# Side chains at the interface of a minibinder and an SDR oxidoreductase

A tyrosine on a helix of the target, a bacterial SDR family oxidoreductase, offers a binder both an aromatic surface and a hydrogen-bonding group. Nearby runs a target strand, which pairs with the first strand of a 79-residue minibinder.

Target sequence: MSPHQGPSPVPAPEIWGQAAAPGAHAYHASKGALIMMSKNAAITYASDGIRVNSIQPGFIDTPLTQAQDPAINANIIGRLTPMKRAGTPLEVANGCLFLACDESSFMTGAELVIDGGYLAQ

Starting binder: MLHIVVVEAGGYTLVFVIDDDPELEPDEPAGRAAVYPRGGEPVLRLTADRETRRPRVVEEDAEVPPDILRLAERFAALR

Predicted complex (target, then binder):
């Protein structure tokens, strides 16, 4: 099965749509804890041949963000996102696919940031 | 805040979407998970209770090996 014709993008639209409109940056501490838990799991399960990786998405174009105040969306895209556009659900799903594929077979405990440059500033 | 965890185990891919936003409505789940056999459609879906983080299977379309099910439940319960 080739990646182009593999299973549907991993996140279901309903799940992604509900979670794709993050608010302000108030959640840095809980994000750090979730990242560390993922890294600890990666270490714990490595000898079993189990890989554990995480994705940090940025601002993604979804029904939820499309329903938000356009001025808020424009500020996040125009001021906070260096690539000056929203990402797509497919762009995040492609990251999930890569982490599931043999092309990432030596990756465990990694964090894949898909945010249009947001965290690099 | 959205966090996605991808677990590759034994010919299955487990994907967890975790939203730890304290402004979530009380009846919205804290996270969702799906289990995919390699090259296939999802065969198992779970949610995590917002308050207890207890996992609950919401859809099972095909038999999943017990060790994969246990792994999915363990990761769905992570805090």
């Amino acid at each position: 099965m080739s990646p182009h014709q593999g299973p549907s993008p991993v996140p279901a639209p309903e799940i992604w749509g509900q979670a794709a409109a993050p608010g302000a940056h108030a959640y840095h501490a809980s994000k750090g804890a979730l990242i560390m838990m993922s890294k600890n799991a990666a270490i714990t399960y490595a000898s079993d041949g189990i890989r554990v990786n995480s994705i940090q998405p940025g601002f993604i174009d979804t029904p939820l963000t499309q329903a938000q105040d356009p001025a808020i969306n424009a500020n996040i895209i125009g001021r906070l996102t260096p690539m000056k556009r929203a990402g797509t659900p497919l762009e995040v799903a492609n990251g999930c696919l890569f982490l599931a594929c043999d092309e990432s077979s030596f990756m465990t405990g990694a964090e894949l940031v898909i945010d249009g440059g947001y965290l690099a500033q | 805040m959205l966090h996605i965890v991808v677990v590759e185990a034994g010919g299955y891919t487990l994907v967890f979407v975790i939203d730890d936003d304290p402004e979530l409505e009380p009846d919205e789940p804290a996270g969702r998970a799906a289990v995919y056999p390699r090259g296939g459609e999802p065969v198992l879906r779970l949610t995590a209770d917002r308050e207890t983080r207890r996992p609950r299977v919401v859809e099972e379309d095909a038999e999943v090996p017990p060790d994969i099910l246990r792994l999915a439940e363990r990761f769905a319960a992570l805090r």

All structures here, and all verdicts on whether a change helps binding, are computed rather than measured. Each trial makes substitutions in the reference, the best binder so far, and is compared with it.

## Trial 1: Glu8Pro/Tyr36Pro/Glu41Asp

Problem. What do two strand prolines and a shorter loop acid do?

Solution. The combination is predicted to be severely damaging. In the reference, binder Glu8 makes a backbone hydrogen bond with target Arg51, and binder Tyr36 rests on target Val10. The variant cannot be placed reliably. Proline lacks an amide hydrogen, so disrupted strand pairing is a plausible cause.

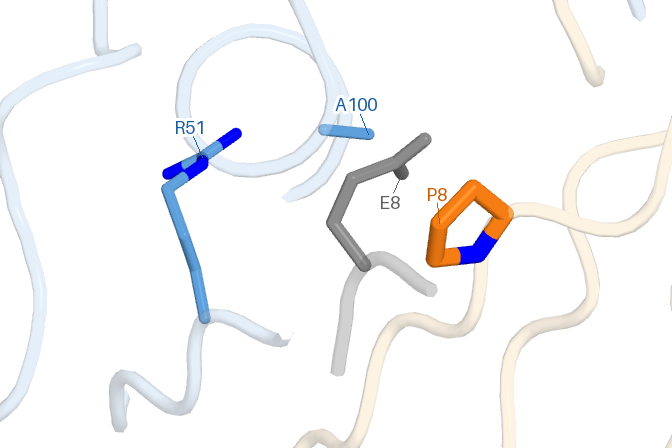
Glu8Pro beside target Arg51 and Ala100, with the old side chain gray, the new one orange and target residues blue. Dashes in these pictures mark polar contacts in a single prediction; the discussion ignores those that don't recur across predictions.

## Trial 2: Ile18Val/Asp21Ala/Leu71Ala

Problem. How does the binder respond to three smaller side chains?

Solution. A strongly damaging effect is predicted. Binder residue 18 still meets target Leu34, but Asp21Ala loses a marginal contact with target Tyr27, and Leu71Ala gives up packing against target Tyr45 and Ile50. Losing that hydrophobic cover may matter most, although it is not tested alone.

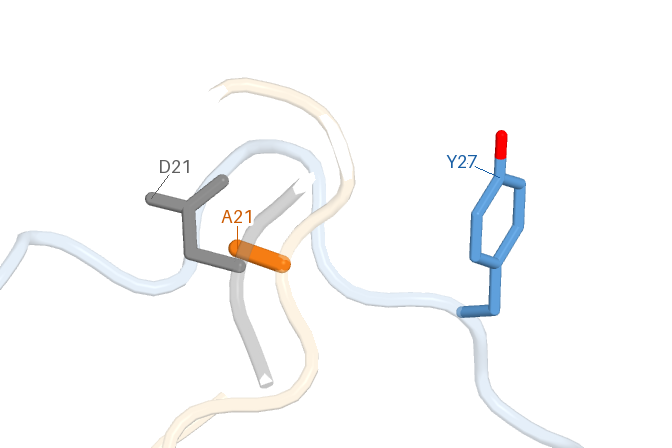
Asp21Ala near target Tyr27.

## Trial 3: Glu8Phe/Ile18Val

Problem. What happens when Ile18Val accompanies an aromatic ring on the first strand?

Solution. The pair is predicted to be very damaging. Binder Phe8 keeps the backbone bond to target Arg51 but loses glutamate's packing against that residue and target Ala100. Binder Val5 gains contact with target Ser38, while binder His3 loses its hydrogen bond there. The salt bridge from binder Arg38 to target Asp102 also breaks. The ring may fit poorly, but Ile18Val, shared with the previous trial, is also suspect.

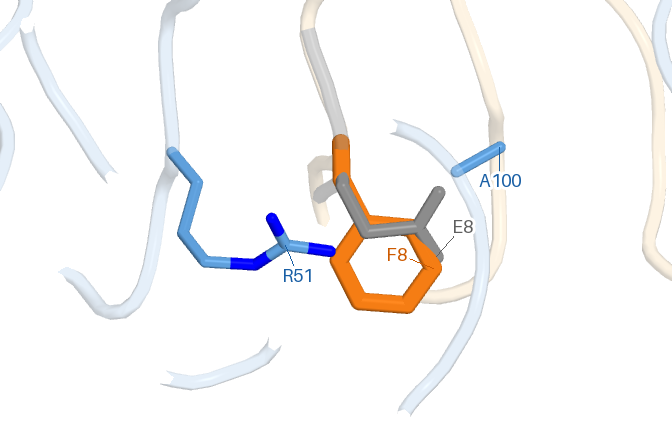
Glu8Phe with target Arg51 and Ala100.

## Trial 4: Met1Gly/Val5Ile/Pro42Ala

Problem. What follows from removing the first side chain, enlarging a strand valine and replacing a loop proline?

Solution. This set is predicted to be advantageous and becomes the reference. Met1Gly gives up packing against target Tyr27, Ser30 and Lys31. Binder Ile5, like valine, only grazes target Ser38 and the target strand, and binder Ala42 brushes target Glu14. The hydrogen bond from binder His3 to target Ser38 disappears too. These contacts do not explain the gain.

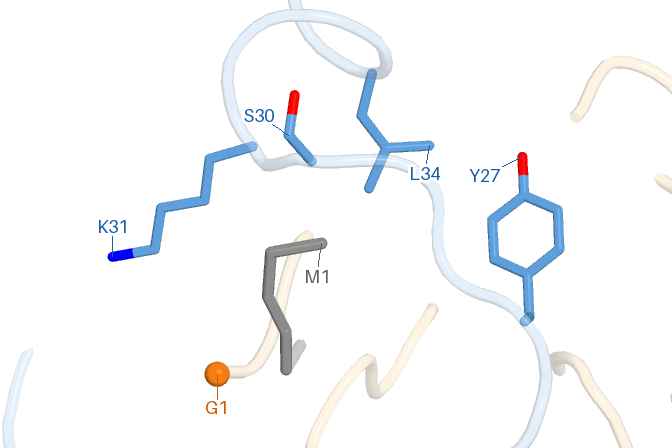
Met1Gly beside target Tyr27, Ser30, Lys31 and Leu34.

## Trial 5: Val7Phe/Leu24Arg/Tyr36Trp

Problem. How do two bulkier strand residues and a loop arginine fare?

Solution. They are predicted to be highly damaging. Binder Phe7 still meets target Val52, binder Trp36 lies against target Val10, and binder Arg24 has no lasting partner. However, binder Phe75 loses its own contact with target Val52, suggesting that the new ring at position 7 crowds it out.

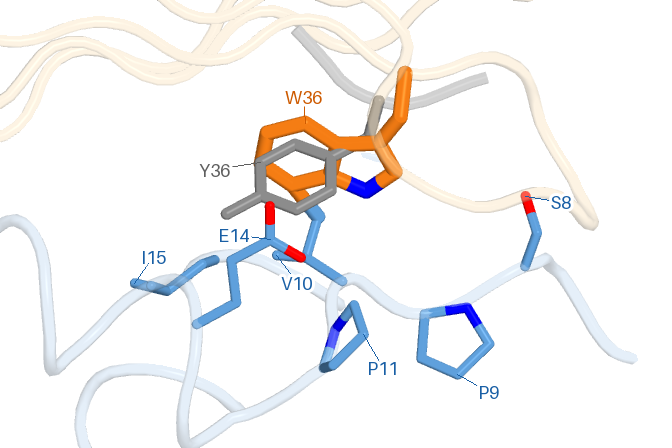
Tyr36Trp among target Val10, Pro11, Glu14 and Ile15.

## Trial 6: Tyr36Arg/Glu41Leu

Problem. What comes of adding a positive charge and removing a negative one?

Solution. The prediction is severely damaging, with no dependable bound arrangement. Binder Glu41 sits near target Glu14 in the reference, so removing its charge looks attractive. But binder Tyr36 borders nonpolar target Val10, Pro11 and Ile15, which may suit a ring better than a charged arginine.

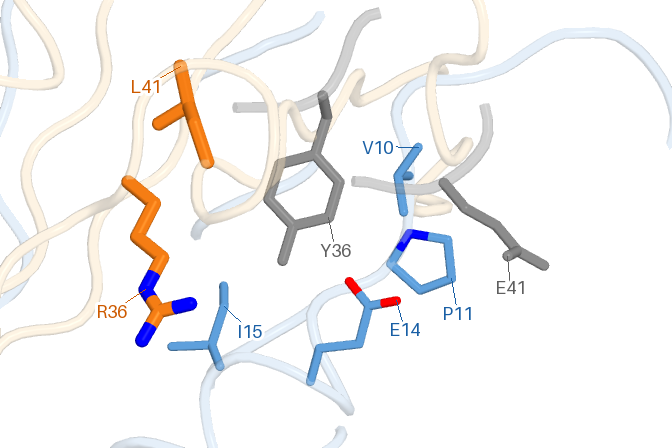
Tyr36Arg/Glu41Leu with target Val10, Pro11, Glu14 and Ile15.

## Trial 7: Ile18Leu/Leu24Ile

Problem. Does it matter where these two side chains branch?

Solution. The swaps are predicted to be tolerated, and the reference stays. Binder Leu18 preserves the contact with target Leu34, while binder residue 24 still has no steady target partner. Keeping the same hydrophobic volume may be enough at position 18.

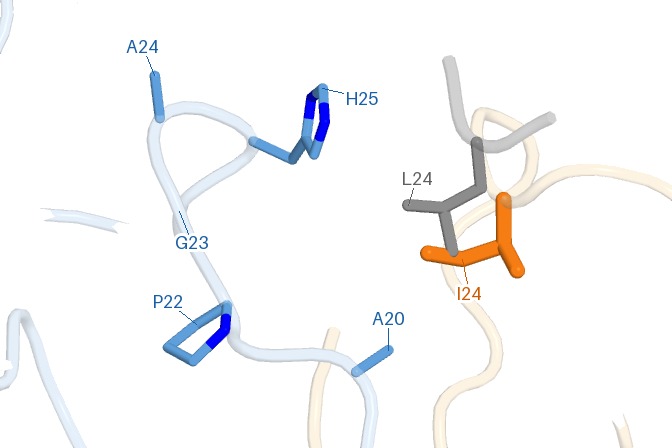
Leu24Ile near target Ala20, Pro22 and His25.

## Trial 8: Arg32Glu/Pro37Tyr

Problem. What do a charge reversal and a new tyrosine do on the third strand?

Solution. Together they are predicted to be damaging. Binder Arg32 lies against target Gln18 and hydrogen-bonds to it, whereas neither new residue holds on to the target. The binder shifts, and its Arg38 loses the salt bridge to target Asp102. Glutamate may be too short to replace arginine here.

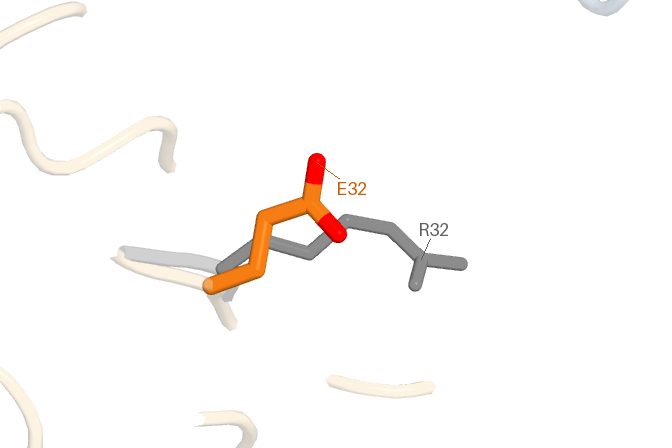
Arg32Glu, with no target residue close enough to be drawn.

## Trial 9: Phe16Val/Glu51Arg

Problem. What is the effect of shrinking a second-strand residue and reversing a loop charge?

Solution. An advantageous effect is predicted, and both substitutions carry forward. Neither position touches the target steadily, before or after, although binder Leu2 gains packing against target Pro22. Any benefit is probably indirect, perhaps through how the binder's sheet settles, and neither substitution can claim it alone.

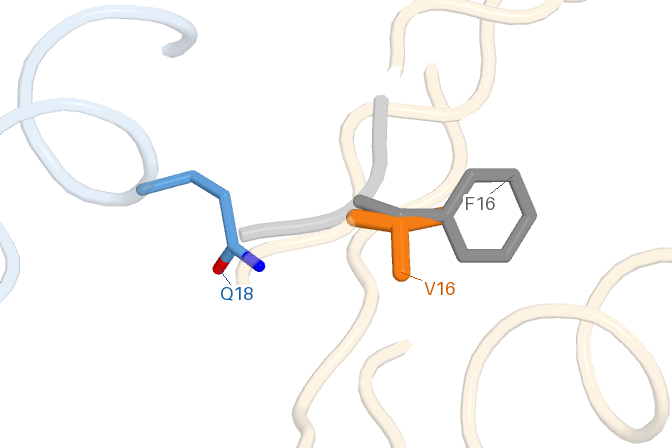
Phe16Val with target Gln18.

## Trial 10: Thr13Asp/Asp20Glu/Glu23Ile

Problem. How does the design fare when one acid is added, one lengthened and one removed?

Solution. The result is predicted to be strongly damaging. Binder Asp13 stays against target Ala100, and binder Glu20 reaches target Lys31 as well as Leu34. The binder moves, gaining a salt bridge from its Glu8 to target Arg51 but parting its Leu78 from target Met37. New polar contacts may not repay lost hydrophobic packing and a charge placed against alanine.

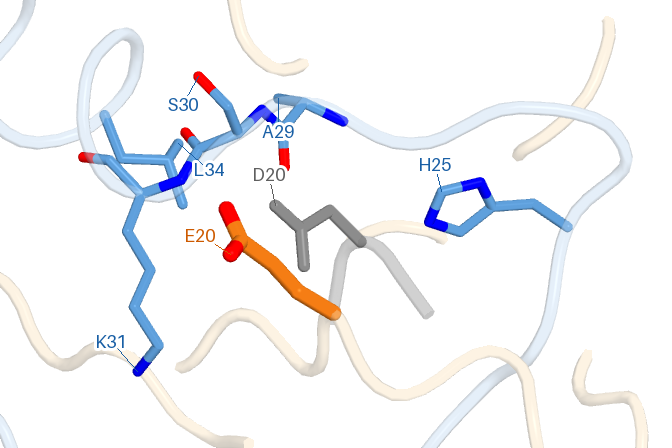
Asp20Glu beside target His25, Lys31 and Leu34.

## Trial 11: Gly10Asn/Val16Met/Ala33Pro

Problem. What happens with asparagine in a loop, and methionine and proline in the sheet?

Solution. This trio is predicted to be very damaging, and no trustworthy complex emerges. Of the replaced binder residues, only Ala33 even skims the target, at Gln18. The cause may lie in the fold, since proline can break a strand and loop glycines often adopt angles that other residues resist.

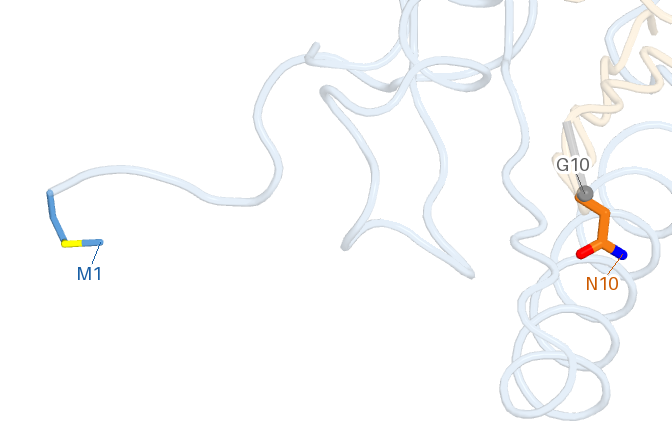
Gly10Asn near target Met1.

## Trial 12: Pro29Ile/Asp61Leu/Leu78Met

Problem. What do these three hydrophobic replacements in the loops do?

Solution. They are predicted to be advantageous and join the reference. Binder positions 29 and 61 make no steady target contact, while binder Met78 rests on target Met37 as leucine did. Binder Ile4 gains packing against target Trp16, and binder Leu2 leaves target Pro57. Flexible methionine may fit its partner better, but its contribution is not isolated.

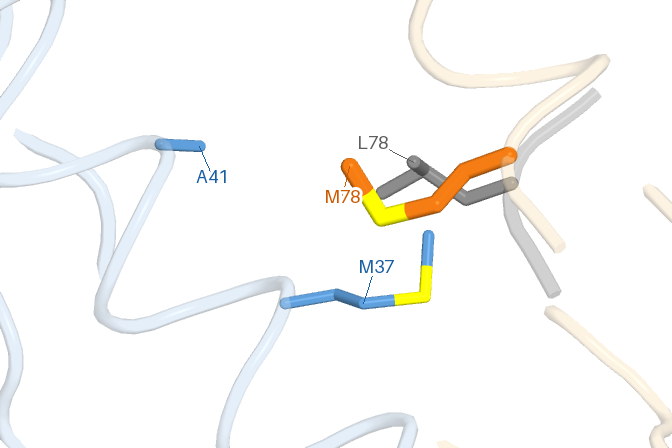
Leu78Met with target Met37 and Ala41.

## Trial 13: Asp21Lys/Arg38Tyr

Problem. What results from reversing one loop charge and exchanging another for a ring?

Solution. The exchange is predicted to be highly damaging. Binder Tyr38 meets target Gly6 and Pro7, hydrogen-bonding to the glycine backbone, but the salt bridge to target Asp102 is gone and the binder shifts. Asp21Lys also loses a faint contact with target His25. The neutral ring seems a poor replacement for the charge pair.

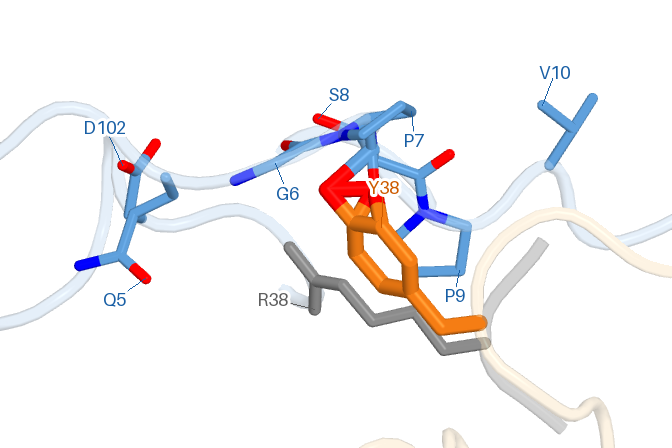
Arg38Tyr among target Gly6, Pro7 and Asp102.

## Trial 14: Asp19Asn/Asp20Ala

Problem. How does neutralizing two adjacent aspartates affect the design?

Solution. It is predicted to be tolerated, leaving the reference unchanged. Binder Asn19 brushes target Gln18, and binder Ala20 only grazes target Leu34, against which aspartate packed. Binder His3 gains hydrogen bonds to target Ser38 and the backbone of target Leu34, which may compensate.

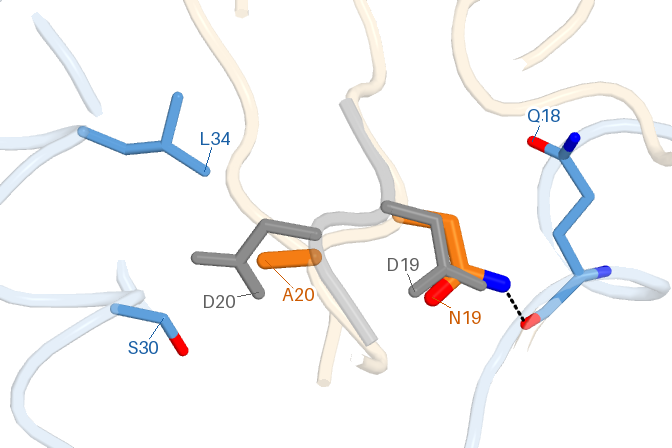
Asp19Asn/Asp20Ala near target Gln18, Ser30 and Leu34.

## Trial 15: Gly40Arg/Glu41Ile/Ala42Gly

Problem. What comes of rewriting three consecutive loop residues?

Solution. A severely damaging outcome is predicted, with the binder's placement uncertain. In the reference, binder Gly40 lightly touches target Val10. Moving the glycine and adding bulk may distort this loop, outweighing any relief of repulsion between binder Glu41 and target Glu14.

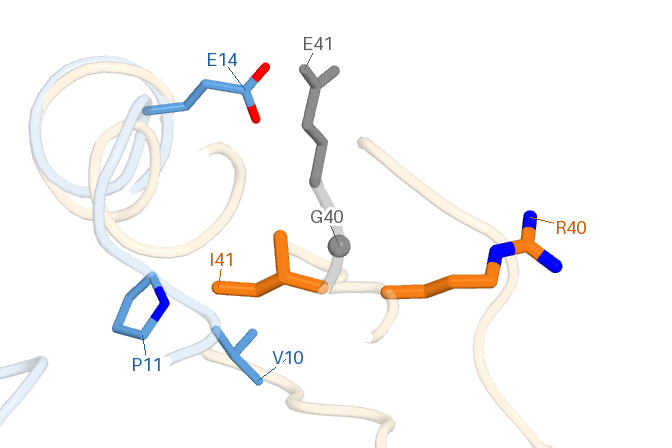
Gly40Arg/Glu41Ile beside target Val10, Pro11 and Glu14.

## Trial 16: Val6Phe/Thr13Val/Arg45Gln

Problem. What happens when the sheet gains a ring and loses a hydroxyl and a charge?

Solution. The set is predicted to be strongly damaging and yields no reliable complex. Binder Val6 pairs its backbone with target Asn53 and nestles against target Cys96 and Leu99, where phenylalanine may not fit. Binder Thr13 and Arg45 touch target Ala100 and Gln18, respectively, so their replacement could also contribute.

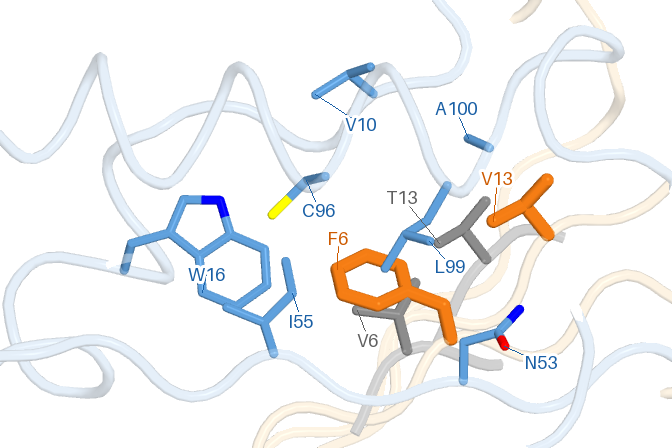
Val6Phe/Thr13Val among target Asn53, Cys96, Leu99 and Ala100.

## The substitutions carried forward

The best design comes from trial 12 and combines Met1Gly/Val5Ile/Pro42Ala, Phe16Val/Glu51Arg and Pro29Ile/Asp61Leu/Leu78Met. Together they are predicted to be greatly advantageous over the start.

Final binder: GLHIIVVEAGGYTLVVVIDDDPELEPDEIAGRAAVYPRGGEAVLRLTADRRTRRPRVVEELAEVPPDILRLAERFAAMR

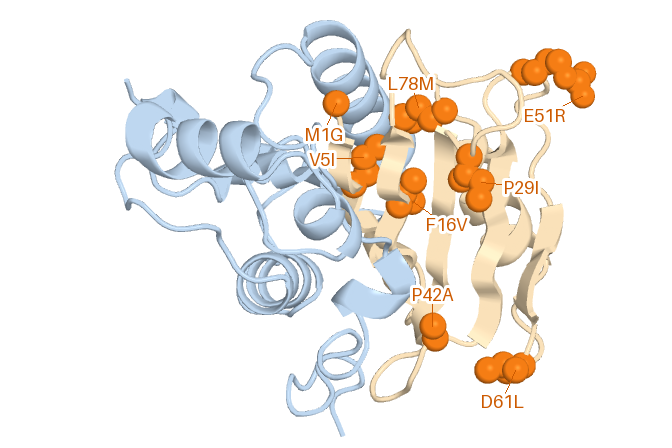
The final complex, with the target pale blue, the binder pale orange and side chains that differ from the start as orange spheres.

## What this target wants

The predictions favor a binder strand whose Ile4, Val6 and Glu8 pair through the backbone with target Ile55, Asn53 and Arg51, with compact nonpolar side chains at binder positions 6 and 7. Around it they favor hydrophobic cover: binder Leu71 and Phe75 on target Tyr45, isoleucine or leucine at binder position 18 on target Leu34, binder Met78 on target Met37, and binder Tyr36 by target Val10. Binder Arg38 supplies the favored charge opposite target Asp102, whereas the acids at binder positions 19 and 20 appear dispensable.

Because the substitutions come in groups, lessons about single positions are inferences. With that limit, the predictions argue against new prolines in strands, aromatic bulk at binder positions 6 to 8, remodelling the binder loop at 40 to 42, and trading established packing or the salt bridge for new polar contacts.